The target is 50S ribosomal protein L29, a component of the large ribosomal subunit, from an unclassified member of Candidatus Peregrinibacteria. The site is mostly helical, with nonpolar side chains flanked by charged and polar ones, and takes in a short loop.

Target sequence: MAESKIKQLVENAAFLTQDQKAKMLRLTAKMTPEKLTQIEQFFENTQRDIADMIRVQNAKRQKITSKNG

The binder is a nanobody, starting from: QVQLQESGGGLVQAGGSLRLSCAASGSDVDAIFEGWYRQAPGKQRELLASILSRGMIAYADSVKDRFTISRDNAKNTVYLQINSLKPEDTAVYYCNSLDFEDHDELELYWGQGTQVTVSS

In silico complex, binder last:
């Protein structure tokens, strides 16, 4: 269950390159349960916050561009 | 192994500015995430600004017009310029990074924090 979650979080992270995604999946497979949980919680919380920030920034840029164009 | 050291906090009057520094020792050039957070007493830690892979920068909406994150790769240091400070910005400010280490290790590092106190 925890492994499946980290796979989804990594694969869905648009800010990672494919090489980075592959490396992360290999390394997380070797982690202790405690470290994996820490990385998972960090990714889940941070990825959610980052995705929201990027979405708001893009919406503002599109609004400005639409008004000027 | 990486150590993060915050500096630049202190007491400042409302309307003032501070430049916070997060100096990394080690291979911080391999960072895939670098962030600045703050935590006020009795509140949850919140993400303020981040530098992501490929140089993407993101800010919390509450601070985007007043705070600027930047990086000096030569010094392995991430900065947070915090302008137009208000009493509600009073908090401990933390930096962190998620890094690939020398031996293909993935490590999450946190600094110890630097206090910012804004007086009215």
């Amino acid at each position: 269950m925890a492994e499946s979650k980290i796979k989804q979080l990594v694969e869905n992270a648009a800010f990672l390159t494919q090489d980075q995604k592959a490396k992360m999946l290999r390394l997380t497979a070797k982690m202790t349960p405690e470290k994996l949980t820490q990385i998972e919680q960090f990714f889940e919380n941070t990825q959610r916050d980052i995705a929201d920030m990027i979405r708001v920034q893009n919406a503002k840029r599109q609004k400005i561009t639409s008004k000027n164009g | 192994q990486v150590q993060l050291q915050e500096s630049g906090g202190g007491l400042v009057q409302a309307g003032g500015s501070l430049r916070l520094s997060c100096a990394a020792s080690g291979s911080d050039v391999d960072a895939i995430f670098e962030g600045w957070y703050r935590q006020a007493p009795g509140k949850q830690r919140e993400l303020l600004a981040s530098i992501l892979s490929r140089g993407m920068i993101a800010y919390a909406d509450s601070v985007k017009d007043r705070f600027t994150i930047s990086r000096d790769n030569a010094k392995n240091t991430v900065y947070l310029q915090i302008n137009s400070l208000k009493p509600e910005d009073t908090a401990v400010y933390y930096c962190n990074s998620l890094d690939f280490e020398d031996h293909d290790e993935l490590e999450l590092y946190w600094g110890q924090g630097t206090q910012v106190t804004v007086s009215s």

Both chains are numbered sequentially, with no antibody numbering scheme. Every structure and binding outcome here is computed rather than measured. Each candidate is built on and compared with the best design so far, called the parent, and all changes are in the binder.

The first candidate is Ser50Trp in CDR2, where serine only grazes the target's Ile50. Predicted engagement of the target wanes. Tryptophan packs on target Ile50 and Met53, but the binder's Leu52, Met56 and Lys64 lose contacts, so the large ring probably displaces its neighbors.

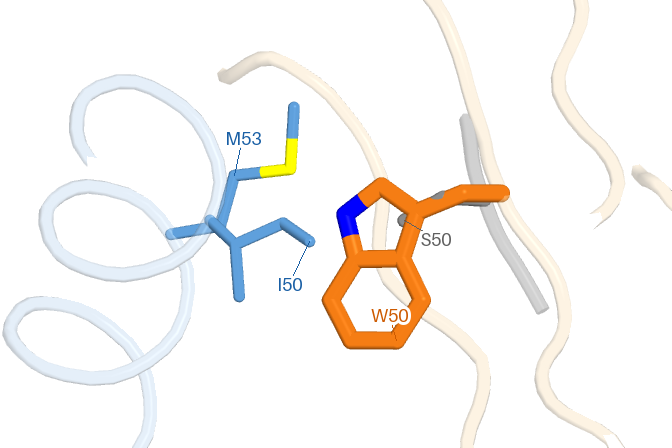
Ser50Trp beside target Ile50 and Met53, with the old side chain gray, the new one orange and target residues blue. Only one of the repeated predictions is pictured each time, with dashes for its possible hydrogen bonds; the text follows the consensus of the predictions, so the two can differ.

Next is Leu52Lys/Ile57Asn/Asn96Gly/Leu98Phe. Leu52 packs on target Phe15 and Ile50, and Leu98 on Phe42 and Phe43, while Ile57 and Asn96 brush target Gln57 and Phe42, respectively. The computed affinity declines sharply. No reliable binding geometry emerges, and the blame cannot be assigned to one change.

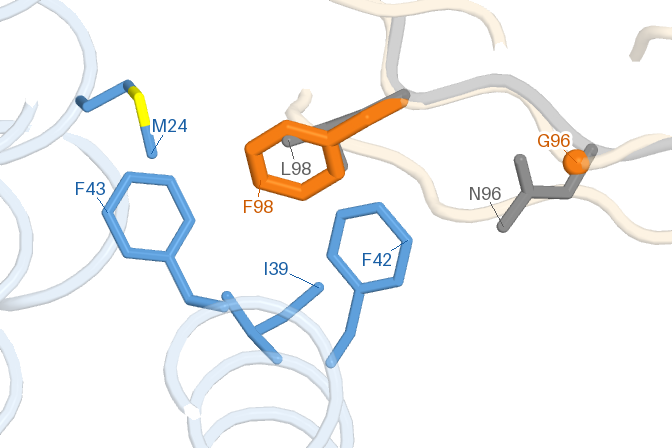
Leu98Phe and Asn96Gly with target Met24, Ile39, Phe42 and Phe43.

In Phe33Arg/Ser50Trp/Tyr59Lys/Leu106Phe, the tryptophan returns with other changes. Phe33 lies against target Phe42, Thr46 and Ile50, and the Tyr59 backbone hydrogen-bonds to target Gln57. Leu106 covers target Met24, Leu27 and Met31, with a backbone hydrogen bond to Lys35. This binder is predicted to underperform the parent badly. The complex cannot be placed with confidence; putting arginine against a nonpolar patch is one plausible cause among several.

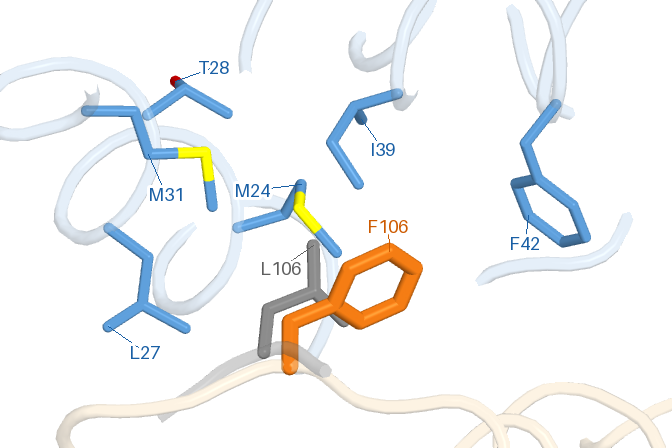
Leu106Phe with target residues including Met24, Leu27, Met31 and Ile39.

Phe100Leu replaces a CDR3 ring that rests on target Gln20, Lys23, Met24 and Leu27. The model expects binding to hold. Leucine keeps all but Leu27, suggesting that a smaller nonpolar group suffices. The parent stays.

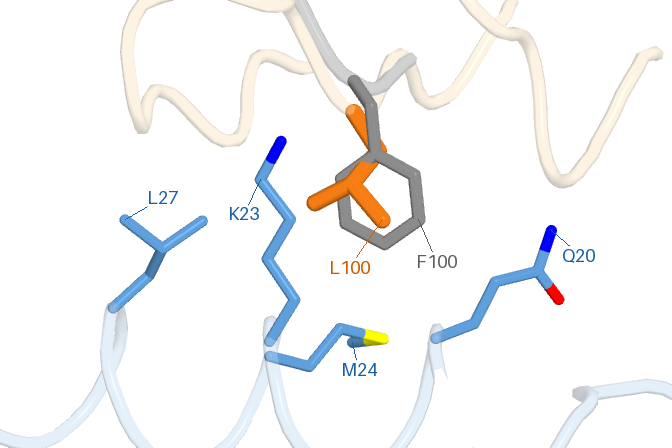
Phe100Leu with target Gln20, Lys23, Met24 and Leu27.

Leu52Ser shortens the CDR2 side chain that touches target Phe15 and Ile50. The variant should bind more tightly, by the model's estimate, and becomes the parent. Serine keeps Phe15, while the binder's Phe33, Arg54 and Met56 gain contacts with target Phe15, Leu16 and Ala14, respectively. Some packing on target Ile50, Met53 and Lys60 is lost. The smaller residue may let the binder settle closer to the target's loop.

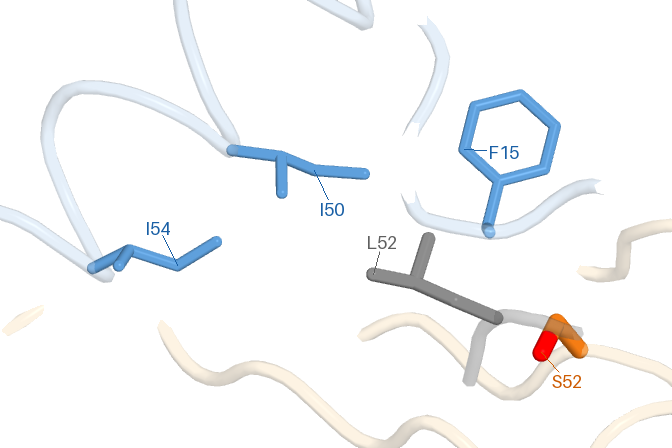
Leu52Ser with target Phe15, Ile50 and Ile54.

Ser52Gly/Arg54Ser/Leu98Val/Leu106Gln follows. Ser52 touches target Phe15, and Arg54 lies along target Phe15 to Thr17, hydrogen-bonding to the backbone of Ala14 and Leu16. Leu98 meets target Phe42 and Phe43, while Leu106 meets Met24, Met31, Ile39 and Lys35. Modelled engagement drops steeply. There is no trustworthy structure to inspect, though weakening several contact points together may be too much.

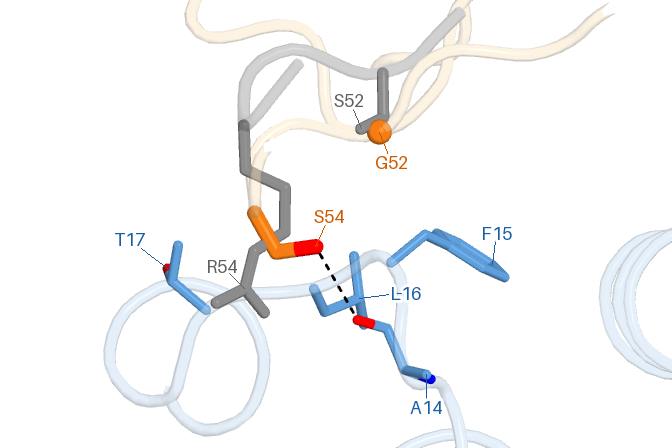
Arg54Ser and Ser52Gly beside the target loop from Ala14 to Thr17.

Leu98Phe now appears alone, at the CDR3 position facing target Phe42 and Phe43. The predicted affinity declines. The ring adds target Met24 and Ile39, but the binder's Leu106 loses Ile39. The two side chains seem to compete for space.

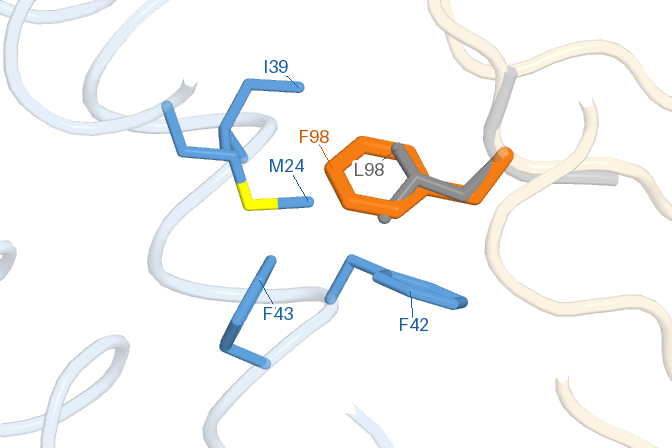
Leu98Phe with target Met24, Ile39, Phe42 and Phe43.

Leu108Met alters another CDR3 residue that packs on target Phe42. This binder underperforms the parent in the prediction. Methionine keeps Phe42 and adds target Gln38, and the binder's Asp104 gains a salt bridge to target Lys23. These gains do not explain the decline, though leucine's branched shape may fit better.

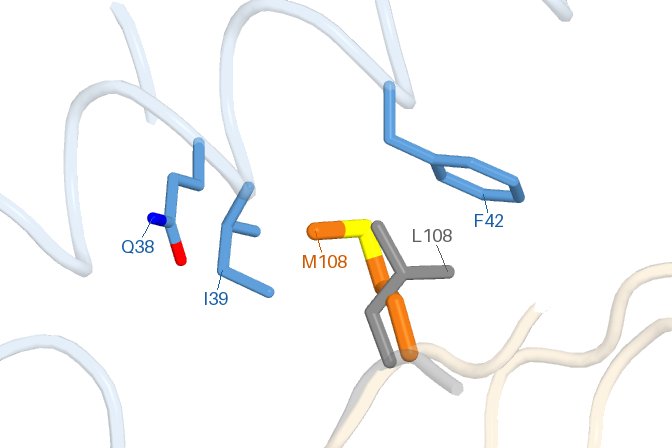
Leu108Met with target Gln38, Ile39 and Phe42.

Leu106Arg changes the residue that sits on target Met24, Met31 and Ile39 and bonds through its backbone to Lys35. The model expects binding to fall a long way. Arginine merely skims Lys35, and the backbone bond passes to the binder's Glu105. A long, positive side chain probably suits neither the nonpolar patch nor the nearby lysine, forcing CDR3 to shift.

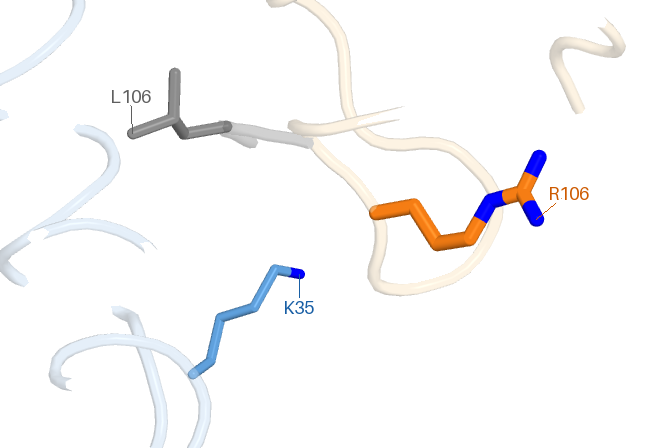
Leu106Arg near target Lys35, with the old binder laid onto the new pose.

Ala58Asn enlarges a CDR2 residue that makes only glancing contact with target Met53. The variant is expected to bind more tightly and is carried forward. Asparagine packs on target Ile50, perhaps filling space left by the shortening of residue 52. No new hydrogen bond accounts for the gain.

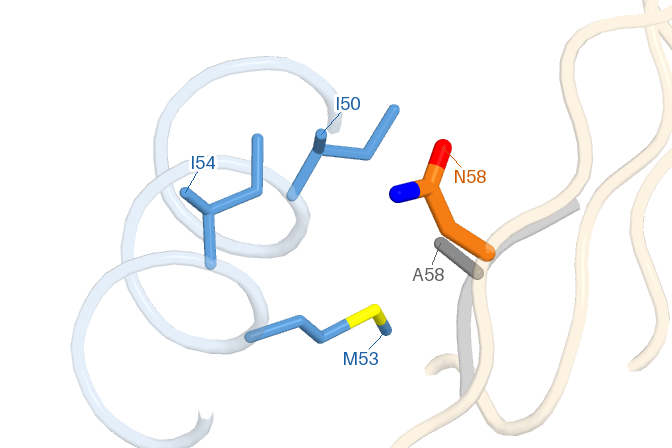
Ala58Asn with target Ile50, Met53 and Ile54.

Asp102Gly removes a CDR3 side chain with no lasting target contact. Predicted engagement persists about unchanged. Glycine just grazes target Lys23, apparently too little to matter, and the parent stays.

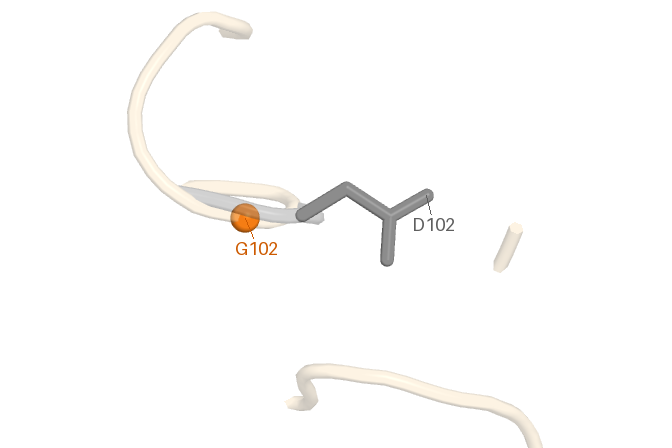
Asp102Gly, with no target residue close enough to be drawn.

Asp30Glu lengthens a CDR1 residue that also has no steady partner on the target. The computed affinity holds steady. Glutamate keeps the charge and scarcely reaches target Gln20, consistent with a peripheral position. The change is not kept.

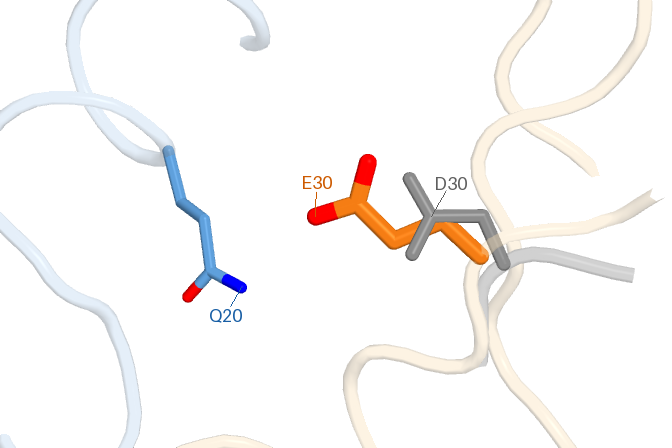
Asp30Glu near target Gln20.

Asn96Arg/Asp102Gly/His103Asp/Glu107Asn reworks CDR3. Asn96 brushes target Phe42, Asp102 and His103 have no steady contacts, and Glu107 forms a salt bridge with target Lys35. This binder is predicted to outbind the parent and replaces it. Arg96 packs on target Phe42, the Gly102 backbone hydrogen-bonds to target Lys23, and Asn107 hydrogen-bonds to target Lys35. Asp103 lightly touches target Lys23, Arg26 and Leu27, and the binder's Leu108 gains target Ile39. The loop may seat better as a whole. Asp102Gly alone made little difference, and the other changes are not isolated, so the credit goes to the set.

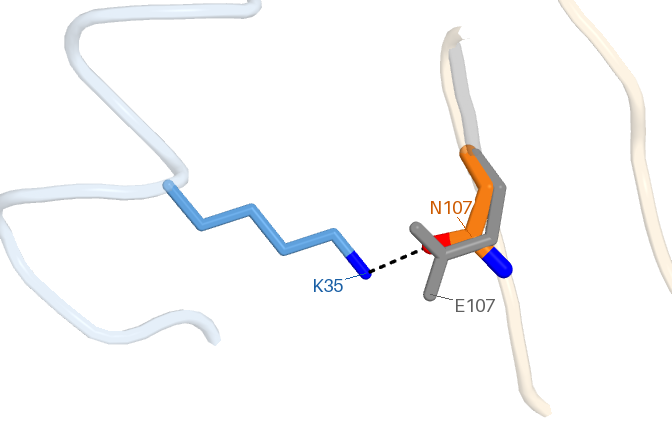
Glu107Asn beside target Lys35.

Leu106Ala trims the side chain now covering target Met24, Leu27, Met31 and Ile39. The model expects binding to hold, and the parent stays. Alanine retains only Met24 and the backbone bond to Lys35, while the binder's Ile32 and Ser52 gain contacts around the target's loop and Gln20. Those gains may compensate, but the result also suggests that arginine's trouble here came more from its charge or length than from lost leucine packing.

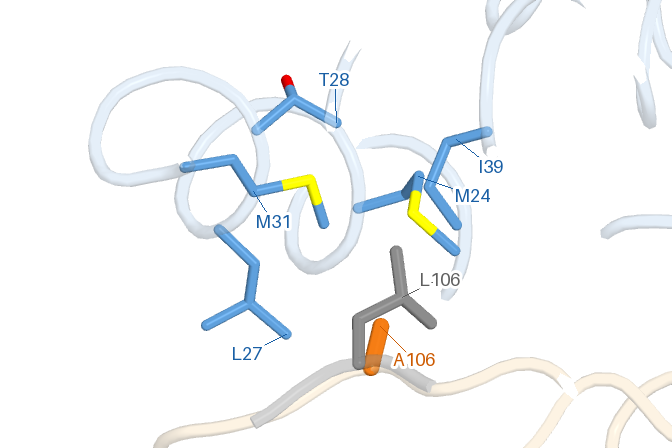
Leu106Ala with target Met24, Leu27, Thr28, Met31 and Ile39.

Arg54Lys swaps the CDR2 residue that runs along the target's loop and bonds to the backbone of Ala14 and Leu16. The variant is expected to bind about as well as the parent. Lysine loses the Leu16 bond but keeps the Ala14 bond and the packing, so either long, basic side chain seems adequate. Arginine stays.

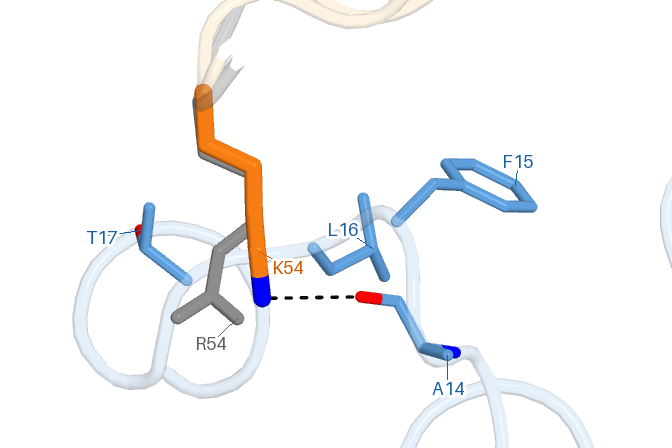
Arg54Lys with target Ala14, Phe15, Leu16 and Thr17.

Leu108Phe puts a ring where leucine packs on target Gln38, Ile39 and Phe42. Modelled engagement wanes. Phenylalanine touches the same residues, so the contacts offer no clear explanation. Together with methionine, it points to a preference for leucine's shape.

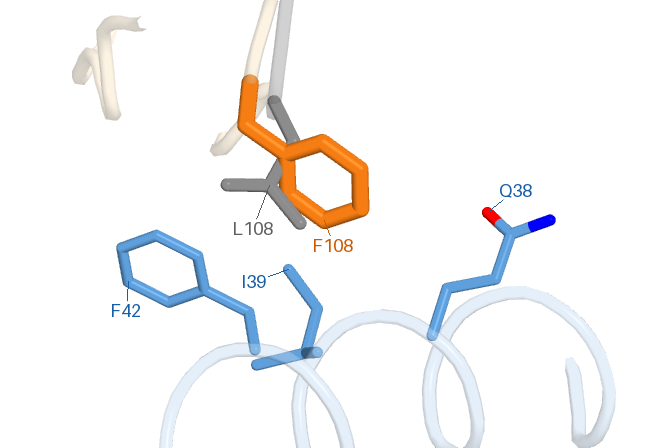
Leu108Phe with target Gln38, Ile39 and Phe42.

Glu105Pro changes a CDR3 residue that only skims target Leu27. The predicted affinity declines. Proline skims it too, but the binder's Gly102 loses its backbone bond to target Lys23. Proline's restricted backbone may distort the loop.

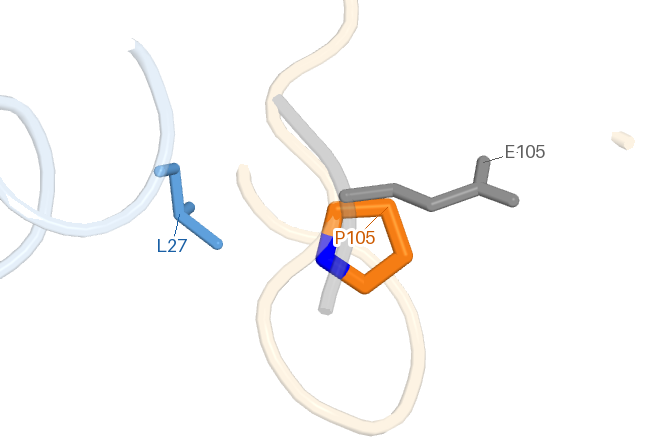
Glu105Pro near target Leu27.

The best design carries Leu52Ser/Ala58Asn/Asn96Arg/Asp102Gly/His103Asp/Glu107Asn. It is predicted to bind far better than the starting nanobody, with a confidently modelled interface.

Final sequence: QVQLQESGGGLVQAGGSLRLSCAASGSDVDAIFEGWYRQAPGKQRELLASISSRGMINYADSVKDRFTISRDNAKNTVYLQINSLKPEDTAVYYCRSLDFEGDDELNLYWGQGTQVTVSS

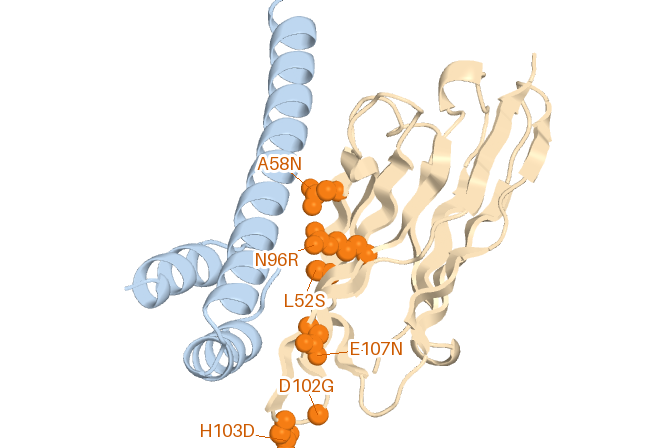
The whole final complex, with the target pale blue, the binder pale orange and side chains that differ from the start as orange spheres.

The predictions favor a binder that covers the target's nonpolar surface without crowding it. The binder's Phe33, Leu98 and Leu108 gather around target Phe42, with leucine preferred at 98 and 108, and Arg96 joins them. Toward target Met24, either phenylalanine or leucine serves at binder position 100, and leucine or alanine at 106. At the target's Ala14 to Thr17 loop, the model favors a small serine at binder position 52 and accepts arginine or lysine at 54. Asparagine at 58 supplies packing on target Ile50.

Polar contacts border this core in the final model. The binder's Ser53 bonds to target Gln20, framework Asp61 to target Gln57 and Lys60, and the Gly102 backbone to target Lys23. Target Lys35 is held by Asn107 and the backbone of binder residue 106. The predictions argue against large rings at binder positions 50, 98 and 108, methionine at 108, arginine at 106 and proline at 105. On this target, a side chain that touches more residues does not necessarily improve predicted binding, particularly when its neighbors give up contacts in return.